The target is an HD domain-containing protein from Methanobrevibacter sp.

Target sequence, possibly a single domain of the protein: MNSVKIFNYVVNRYPKDIKTHAVRVADMCIKYGFDYMTVGLLHDIIEDTDTTLDELPEDIRIDIATLTRRSDETYFEYINRIKNNGSKRAITVKLCDINNHLNQKDTLKDSLKKRYLKAQGILNERTDINI

Starting nanobody, numbered sequentially along the chain: QVQLVESGGGLVQAGGSLRLSCAASGFTFSNARMGWYRQAPGKEREFVAAIRLRTGYTYYADSVKGRFTISRDNAKNTVYLQMNSLKPEDTAVYYCAVRLFYVSPYGLGSYYWGQGTQVTVSS

The predicted pose of the binder on its target:
Amino acid sequence: MNSVKIFNYVVNRYPKDIKTHAVRVADMCIKYGFDYMTVGLLHDIIEDTDTTLDELPEDIRIDIATLTRRSDETYFEYINRIKNNGSKRAITVKLCDINNHLNQKDTLKDSLKKRYLKAQGILNERTDINI
Amino acid sequence: QVQLVESGGGLVQAGGSLRLSCAASGFTFSNARMGWYRQAPGKEREFVAAIRLRTGYTYYADSVKGRFTISRDNAKNTVYLQMNSLKPEDTAVYYCAVRLFYVSPYGLGSYYWGQGTQVTVSS
Repeated sequence: MNSVKIFNYVVNRYPKDIKTHAVRVADMCIKYGFDYMTVGLLHDIIEDTDTTLDELPEDIRIDIATLTRRSDETYFEYINRIKNNGSKRAITVKLCDINNHLNQKDTLKDSLKKRYLKAQGILNERTDINI
Repeated sequence: QVQLVESGGGLVQAGGSLRLSCAASGFTFSNARMGWYRQAPGKEREFVAAIRLRTGYTYYADSVKGRFTISRDNAKNTVYLQMNSLKPEDTAVYYCAVRLFYVSPYGLGSYYWGQGTQVTVSS
């Protein structure tokens, strides 16, 4: 894993608004390990930038691909795919992401809050994940 | 087939405004990122602005923040770029693009491009 390359993605590729979100998710993920923090930092990199999957460190590519919502998926199809097919790391990072959104209650619309709570419930159905 | 048709380019004096439009067809509205790139002669194509089609969240290059505004009209399948306080360095061909996130042999995410519209900002 290349710390300089990861830093360059955060500093040089993310828009400033997205960088703040990415850093917050990474901060929530670090207690699970540095590799969880790295996936948390980069979880939106494909969706929010021009980055291609093959530019990423090899050890995180599958989890970043898992965490990237497909153009043919509804939100809950995406969440269920993560639940059913995701690694422990991918699921954990998505839970951190959802919790970050839920912690921003002053700006969070009620319909989005309901959606995040339902997604959290679905992901917590993975009984082999004690989060 | 994905098609993107730009319009609204032209010649404008520095300090002026233009509004670019990109009419999209050939895909169902989805979790996609759509936006604008520009290329001046002899330079690499550079990012200008983008919008998530499902959420309306917007992104801007630092060089255009505060001057350009991207927006969408989902009913018309159209994305707009309002360009204010134009400078000679904004002169370029402006390309509409969409990134669709389908899994392919080449990875995740494919770009589809319009043919471009010329924006020229005179002193």

All structures here are computed rather than measured, so every effect on binding should be read as a prediction.

## Design 1: positions 33 and 59

Arg33→Leu in CDR1, together with Tyr59→Val in CDR2, is predicted to impair binding. In the parent sequence, Arg33 lies against the target's Asp48 and Thr49, hydrogen-bonds to the Thr49 backbone and forms a salt bridge with Asp50. Tyr59 rests against the target's Pro15 and Asp48 and hydrogen-bonds to the latter. Leucine and valine offer neither charge nor side-chain hydrogen bonds, which probably suits this acidic surface poorly. The variant cannot be placed on the target with confidence, so its new contacts are unknown, and both mutations are dropped.

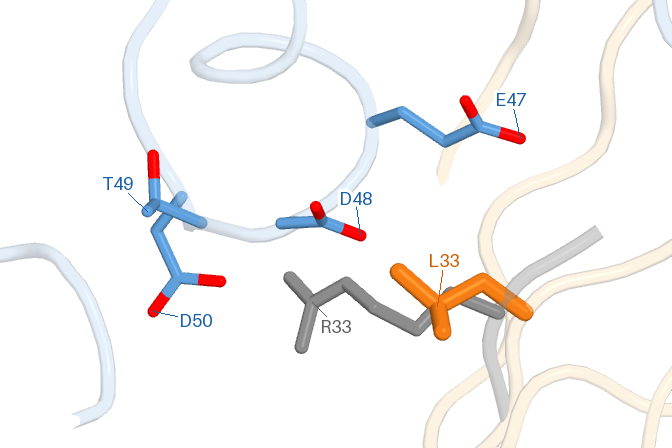
Arg33→Leu, overlaid on the parent's pose near the target's Glu47, Asp48, Thr49 and Asp50, with the old side chain in gray, the new one in orange and target residues in blue. Dashes in these pictures mark polar contacts in a single prediction; the text goes by what most predictions agree on, which may be fewer bonds.

## Design 2: position 59

With Tyr59→Thr alone, the design ranks lower than the parent sequence and has no reliable docked position. Threonine keeps a hydroxyl but carries it much closer to the backbone. The likely problem is reach: a short side chain would struggle to cover the target's Pro15 and hydrogen-bond to Asp48 as tyrosine does. Tyr59 stays.

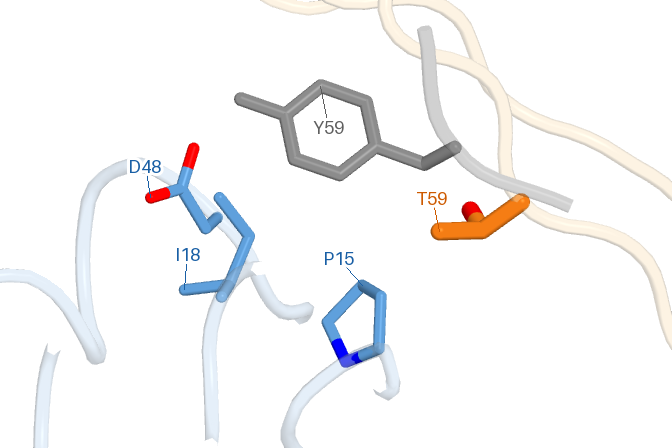
Tyr59→Thr with the target's Pro15, Ile18 and Asp48.

## Design 3: positions 33 and 111

Pairing Arg33→Thr with Tyr111→Leu in CDR3 is predicted to diminish binding. Both original residues engage the target's Asp50, Arg33 through its salt bridge and Tyr111 through a hydrogen bond and close contact. Threonine is short and neutral, and leucine has no donor for a carboxylate, so Asp50 plausibly loses support from both. The modeled placement is uncertain, and neither mutation is kept.

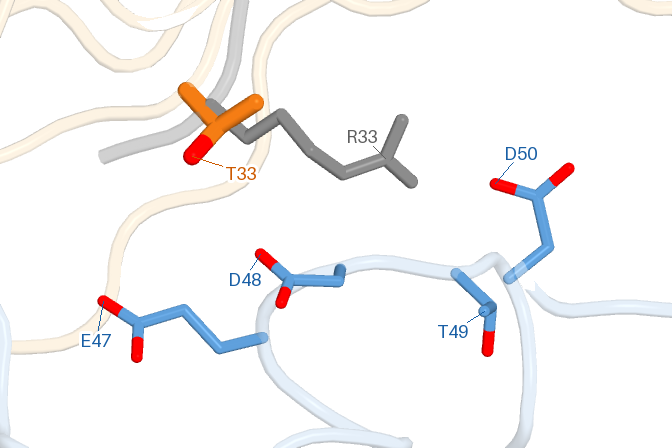
Arg33→Thr, superimposed on the parent's pose beside the target's Glu47, Asp48, Thr49 and Asp50.

## Design 4: position 54

Arg54→Lys in CDR2 ranks about level with the parent sequence. The binder's arginine sits close to the target's Arg69, an encounter between positive charges, and lysine does the same. Any repulsion presumably persists, which would explain the unchanged result. Arg54 is retained.

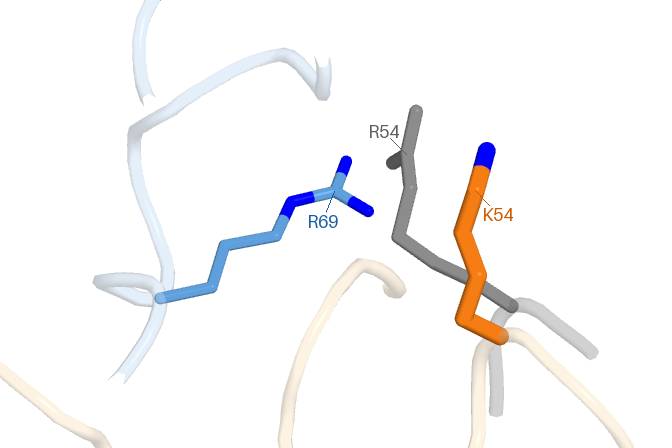
Arg54→Lys next to the target's Arg69.

## Design 5: position 102

The CDR3 mutation Tyr102→Ser scores below the parent sequence. Tyrosine lies against Ser71 and Asp72 in a target loop, whereas the serine variant settles into no dependable pose. A small polar side chain may provide too little bulk here, either for the interface or for the shape of CDR3 itself. The mutation is discarded.

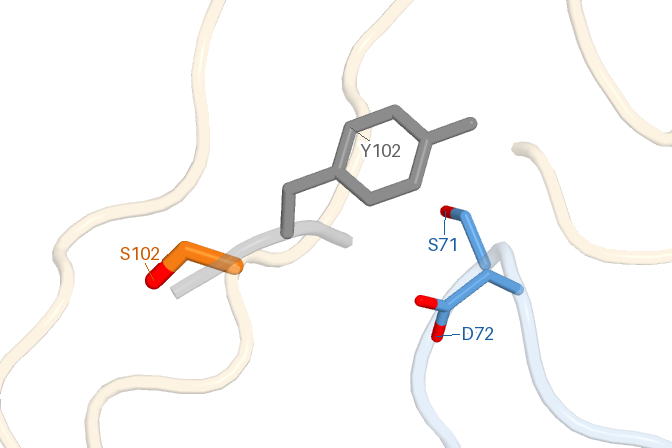
Tyr102→Ser with the target's Ser71 and Asp72.

## Design 6: positions 59 and 108

A design carrying Tyr59→Phe and Leu108→Pro ranks lower. Phenylalanine preserves the ring but lacks the hydroxyl that can hydrogen-bond to the target's Asp48. In CDR3, the parent's Leu108 nestles against the target's Ile46, Ala65 and Thr68, a largely nonpolar patch, and proline both shortens the side chain and constrains the backbone. With no trustworthy pose, either mutation could be responsible, so this does not establish that the hydroxyl is essential. Both are set aside.

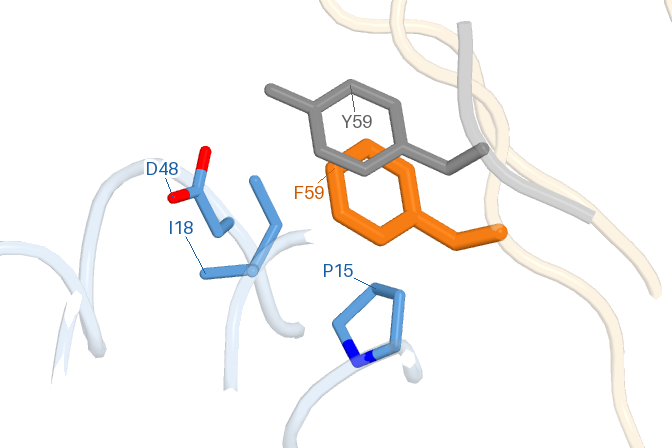
Tyr59→Phe near the target's Pro15, Ile18 and Asp48.

## Design 7: positions 52 and 111

Predicted binding is impaired by Arg52→Asn in CDR2 combined with Tyr111→His. The parent's Arg52 runs alongside the target's Glu47 and forms a salt bridge with Asp48. Asparagine and histidine can both hydrogen-bond, but the first gives up the positive charge and the second has less reach toward the target's Asp50 than tyrosine. Polarity alone may therefore be insufficient, although the docking is too uncertain to show what is lost. The parent sequence stands.

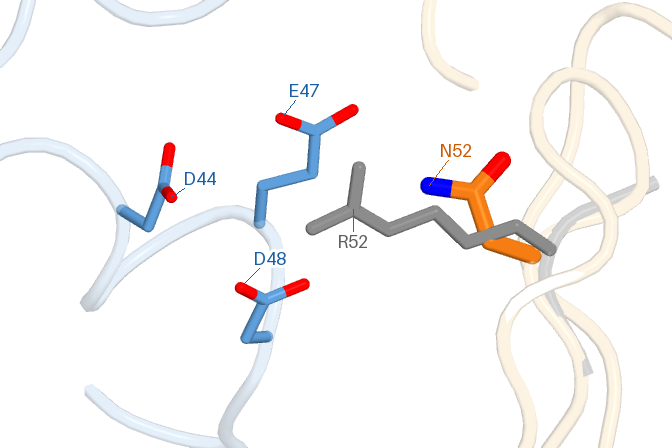
Arg52→Asn, laid onto the parent's pose with the target's Asp44, Glu47 and Asp48.

## Design 8: positions 33 and 101

Arg33→Asn with Phe101→Gln in CDR3 scores below the parent sequence and is not kept. Phe101 is a central residue: it contacts the target's Ile46, Glu47, Thr68 and Arg70, while its backbone hydrogen-bonds to Ser71. Glutamine could in principle keep the backbone bonding, but it replaces a flat hydrophobic ring with a flexible polar group. Asparagine at 33 also forfeits the salt bridge to the target's Asp50. Either loss might explain why no convincing complex emerges.

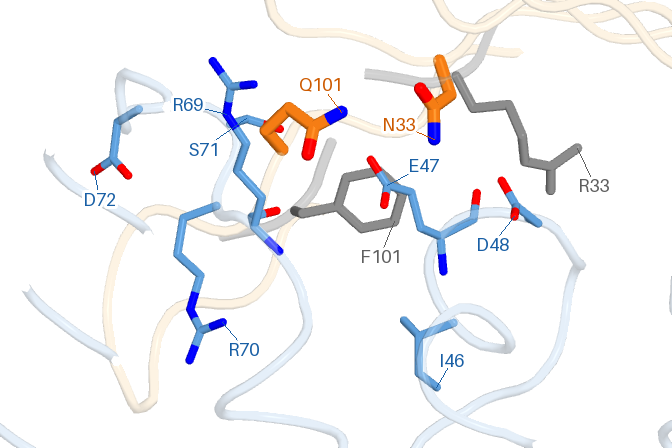
Phe101→Gln and Arg33→Asn, overlaid on the parent's pose among the target's Ile46, Glu47, Asp48 and Arg69 through Asp72.

## Design 9: positions 108 and 111

Together, Leu108→Val and Tyr111→Arg are predicted to diminish binding. Valine remains hydrophobic but may be too short to meet the target's Ile46, Ala65 and Thr68 as leucine does. Arginine looks like a natural partner for the target's Asp50, yet the binder's Arg33 already pairs with it, and further positive charge could crowd the site. These are inferences, since the variant's position is poorly defined. Neither mutation goes forward.

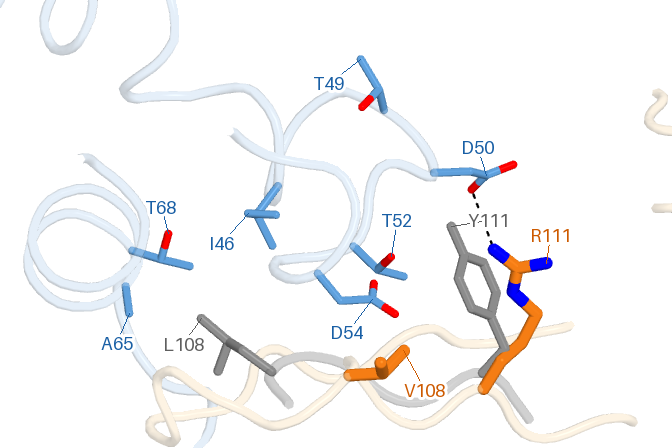
Leu108→Val and Tyr111→Arg with nearby target residues, including Ile46, Asp50, Ala65 and Thr68.

## Design 10: position 106

Tyr106→Lys in CDR3 is predicted to boost binding. Neither tyrosine nor lysine makes a persistent contact with the target, so direct interactions do not explain the gain. A change in loop conformation or long-range attraction to the target's acidic residues is possible. This design becomes the parent sequence.

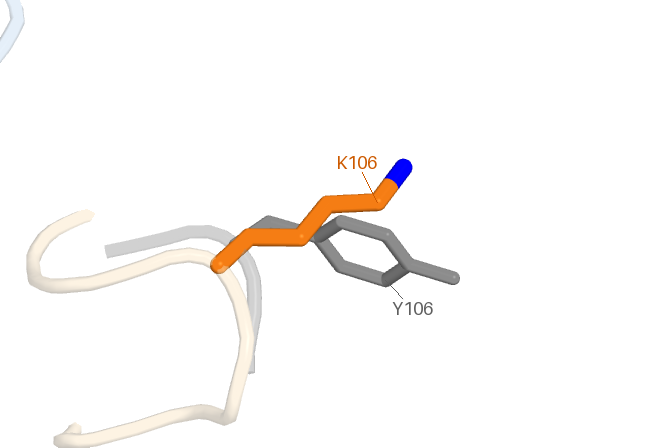
Tyr106→Lys, with no target residue close enough to be drawn.

## Design 11: positions 101 and 111

The aromatic substitutions Phe101→Trp and Tyr111→Phe rank far lower than the parent sequence, now carrying Lys106. Tryptophan may be too large for the space that Phe101 occupies among the target's Ile46, Glu47, Thr68 and Arg70. Phenylalanine at 111 lacks the hydroxyl needed to hydrogen-bond to the target's Asp50. Keeping both positions aromatic is not enough to give a credible pose, though the cost cannot be divided between them. Both mutations are rejected.

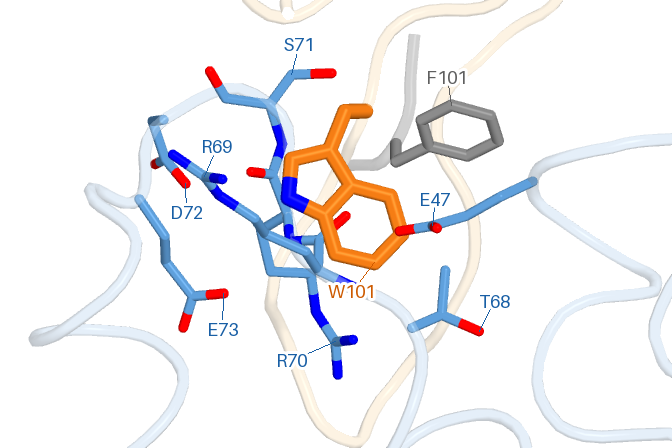
Phe101→Trp, superimposed on the parent's pose with the target's Glu47 and Thr68 through Glu73.

## Design 12: position 104

On its own, Ser104→Thr in CDR3 is predicted to impair binding. Neither residue touches the target consistently, but the binder's Leu108 loses a contact with the target's Arg70 that is present in the current parent sequence. The added methyl group may shift the loop in this particular sequence context. The parent sequence is unchanged.

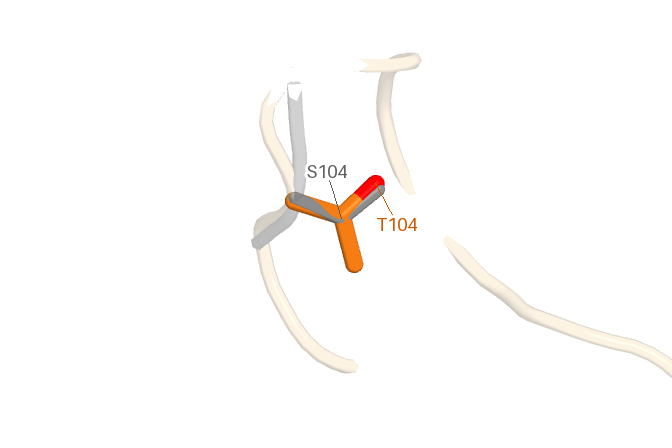
Ser104→Thr, with no target residue near enough to appear.

## Design 13: positions 30 and 52

Combining Ser30→Asn in CDR1 with Arg52→Glu is predicted to diminish binding greatly. In the parent sequence, Ser30 hydrogen-bonds to the backbone of the target's Ser71, and Arg52 now forms salt bridges with both Glu47 and Asp48. Glutamate would face those carboxylates with a negative charge of its own, making repulsion a likely cause. Asparagine at 30 may also contribute, and the model offers no firm placement to tell. Neither is adopted.

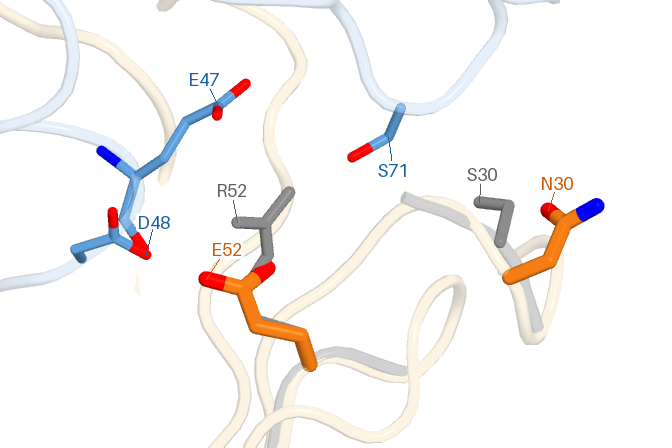
Arg52→Glu and Ser30→Asn, laid onto the parent's pose beside the target's Glu47, Asp48 and Ser71.

## Design 14: positions 33 and 59

With Arg33→Gly and Tyr59→Met, the design scores far below the parent sequence. Glycine removes the side chain that touches the target's Thr49 and pairs with Asp50. Methionine has length, but neither the ring nor the hydroxyl that tyrosine presents to the target's Pro15 and Asp48. The binder's orientation becomes uncertain, plausibly because the acidic stretch loses partners, and both mutations are dropped.

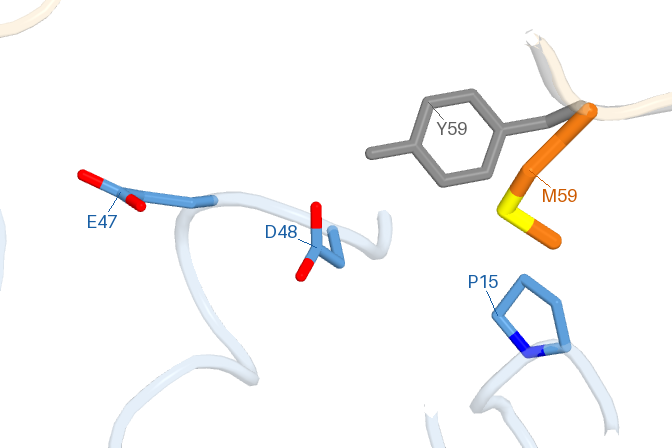
Tyr59→Met, overlaid on the parent's pose near the target's Pro15, Glu47 and Asp48.

## Design 15: positions 29 and 110

Phe29→Ala in CDR1, alongside Ser110→Val in CDR3, is predicted to improve binding. Phe29 has no stable target contact, whereas the smaller alanine sits against the target's Ser71, suggesting that CDR1 settles differently. Position 110 has no lasting contact before or after.

Elsewhere, the binder's Ser30 loses its hydrogen bond to the Ser71 backbone. Its Arg54 gives up a contact with the target's Arg69 and is no longer close to Arg115, which may ease repulsion. Neither mutation can be credited alone, and both enter the parent sequence.

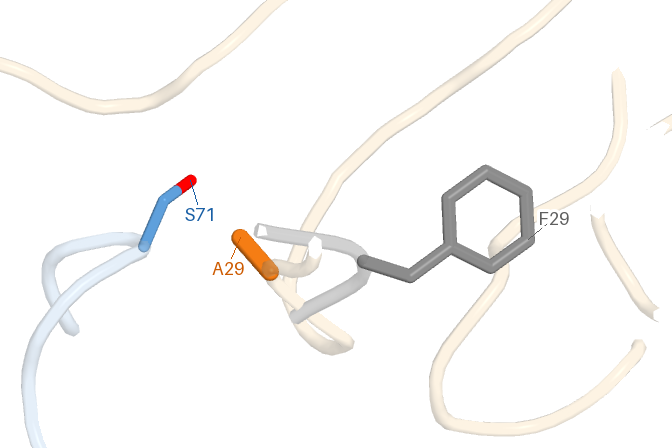
Phe29→Ala beside the target's Ser71.

## Design 16: positions 102 and 104

Tyr102→Ile together with Ser104→Thr ranks higher than the parent sequence. Isoleucine does not maintain tyrosine's contacts with the target's Ser71 and Asp72, and position 104 still makes no regular contact, so the contacts do not account for the gain.

Given the lower ranking of serine at 102, bulk that supports the loop may matter more there than touching the target. Thr104 ranked lower by itself in an earlier parent, so it may be helpful only in this context, or simply outweighed by Ile102. Both mutations are carried forward.

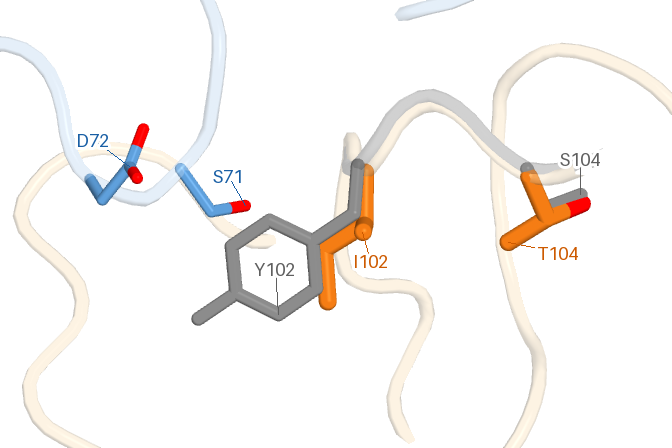
Tyr102→Ile and Ser104→Thr with the target's Ser71 and Asp72.

## The resulting nanobody

Design 16 is the best overall and ranks far higher than the starting nanobody, although its predicted interface is only moderately confident. It carries Phe29→Ala, Tyr102→Ile, Ser104→Thr, Tyr106→Lys and Ser110→Val.

Final sequence: QVQLVESGGGLVQAGGSLRLSCAASGFTASNARMGWYRQAPGKEREFVAAIRLRTGYTYYADSVKGRFTISRDNAKNTVYLQMNSLKPEDTAVYYCAVRLFIVTPKGLGVYYWGQGTQVTVSS

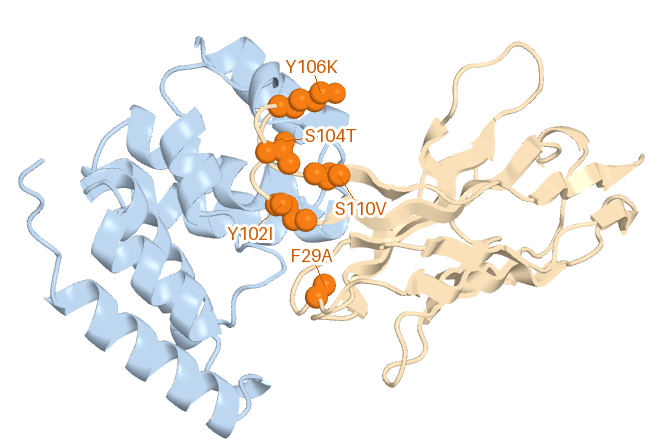
The whole final complex, with the target in pale blue, the binder in pale orange and side chains that differ from the start as orange spheres.

## What the predictions favor

The target's acidic stretch from Glu47 to Asp50 favors long, positively charged side chains and tyrosine hydroxyls. The binder's Arg52 pairs with Glu47 and Asp48, and Arg33 with Asp50. Tyr59 hydrogen-bonds to Asp48 and covers Pro15, while Tyr111 and the framework's Tyr37 hydrogen-bond to Asp50. Arg99, never mutated, bonds to the target backbone at Ile46, Thr49 and Thr51.

Beside this, the models favor closely fitted hydrophobic residues: the binder's Phe101 among the target's Ile46, Glu47, Thr68 and Arg70, and Leu108 against Ile46, Leu53, Ala65, Thr68 and Arg70. The target's Ser71 is held by backbone hydrogen bonds from the binder's Ser30, Asn31 and Phe101, with Ala29 and Leu100 alongside. The binder's Arg54 again lies near the target's Arg69 and Arg115 in the final model, and a neutral or acidic residue there is untested.

The predictions argue against removing or reversing the charge at binder positions 33 and 52, replacing Tyr59 or Tyr111, resizing Phe101 or Leu108, and placing serine at 102. Among these, only threonine at 59 and serine at 102 are tested singly, so the other cautions rest on paired mutations. The predicted gains come from keeping the central contacts and varying the surrounding CDR1 and CDR3 residues, most of which make no steady contact with the target.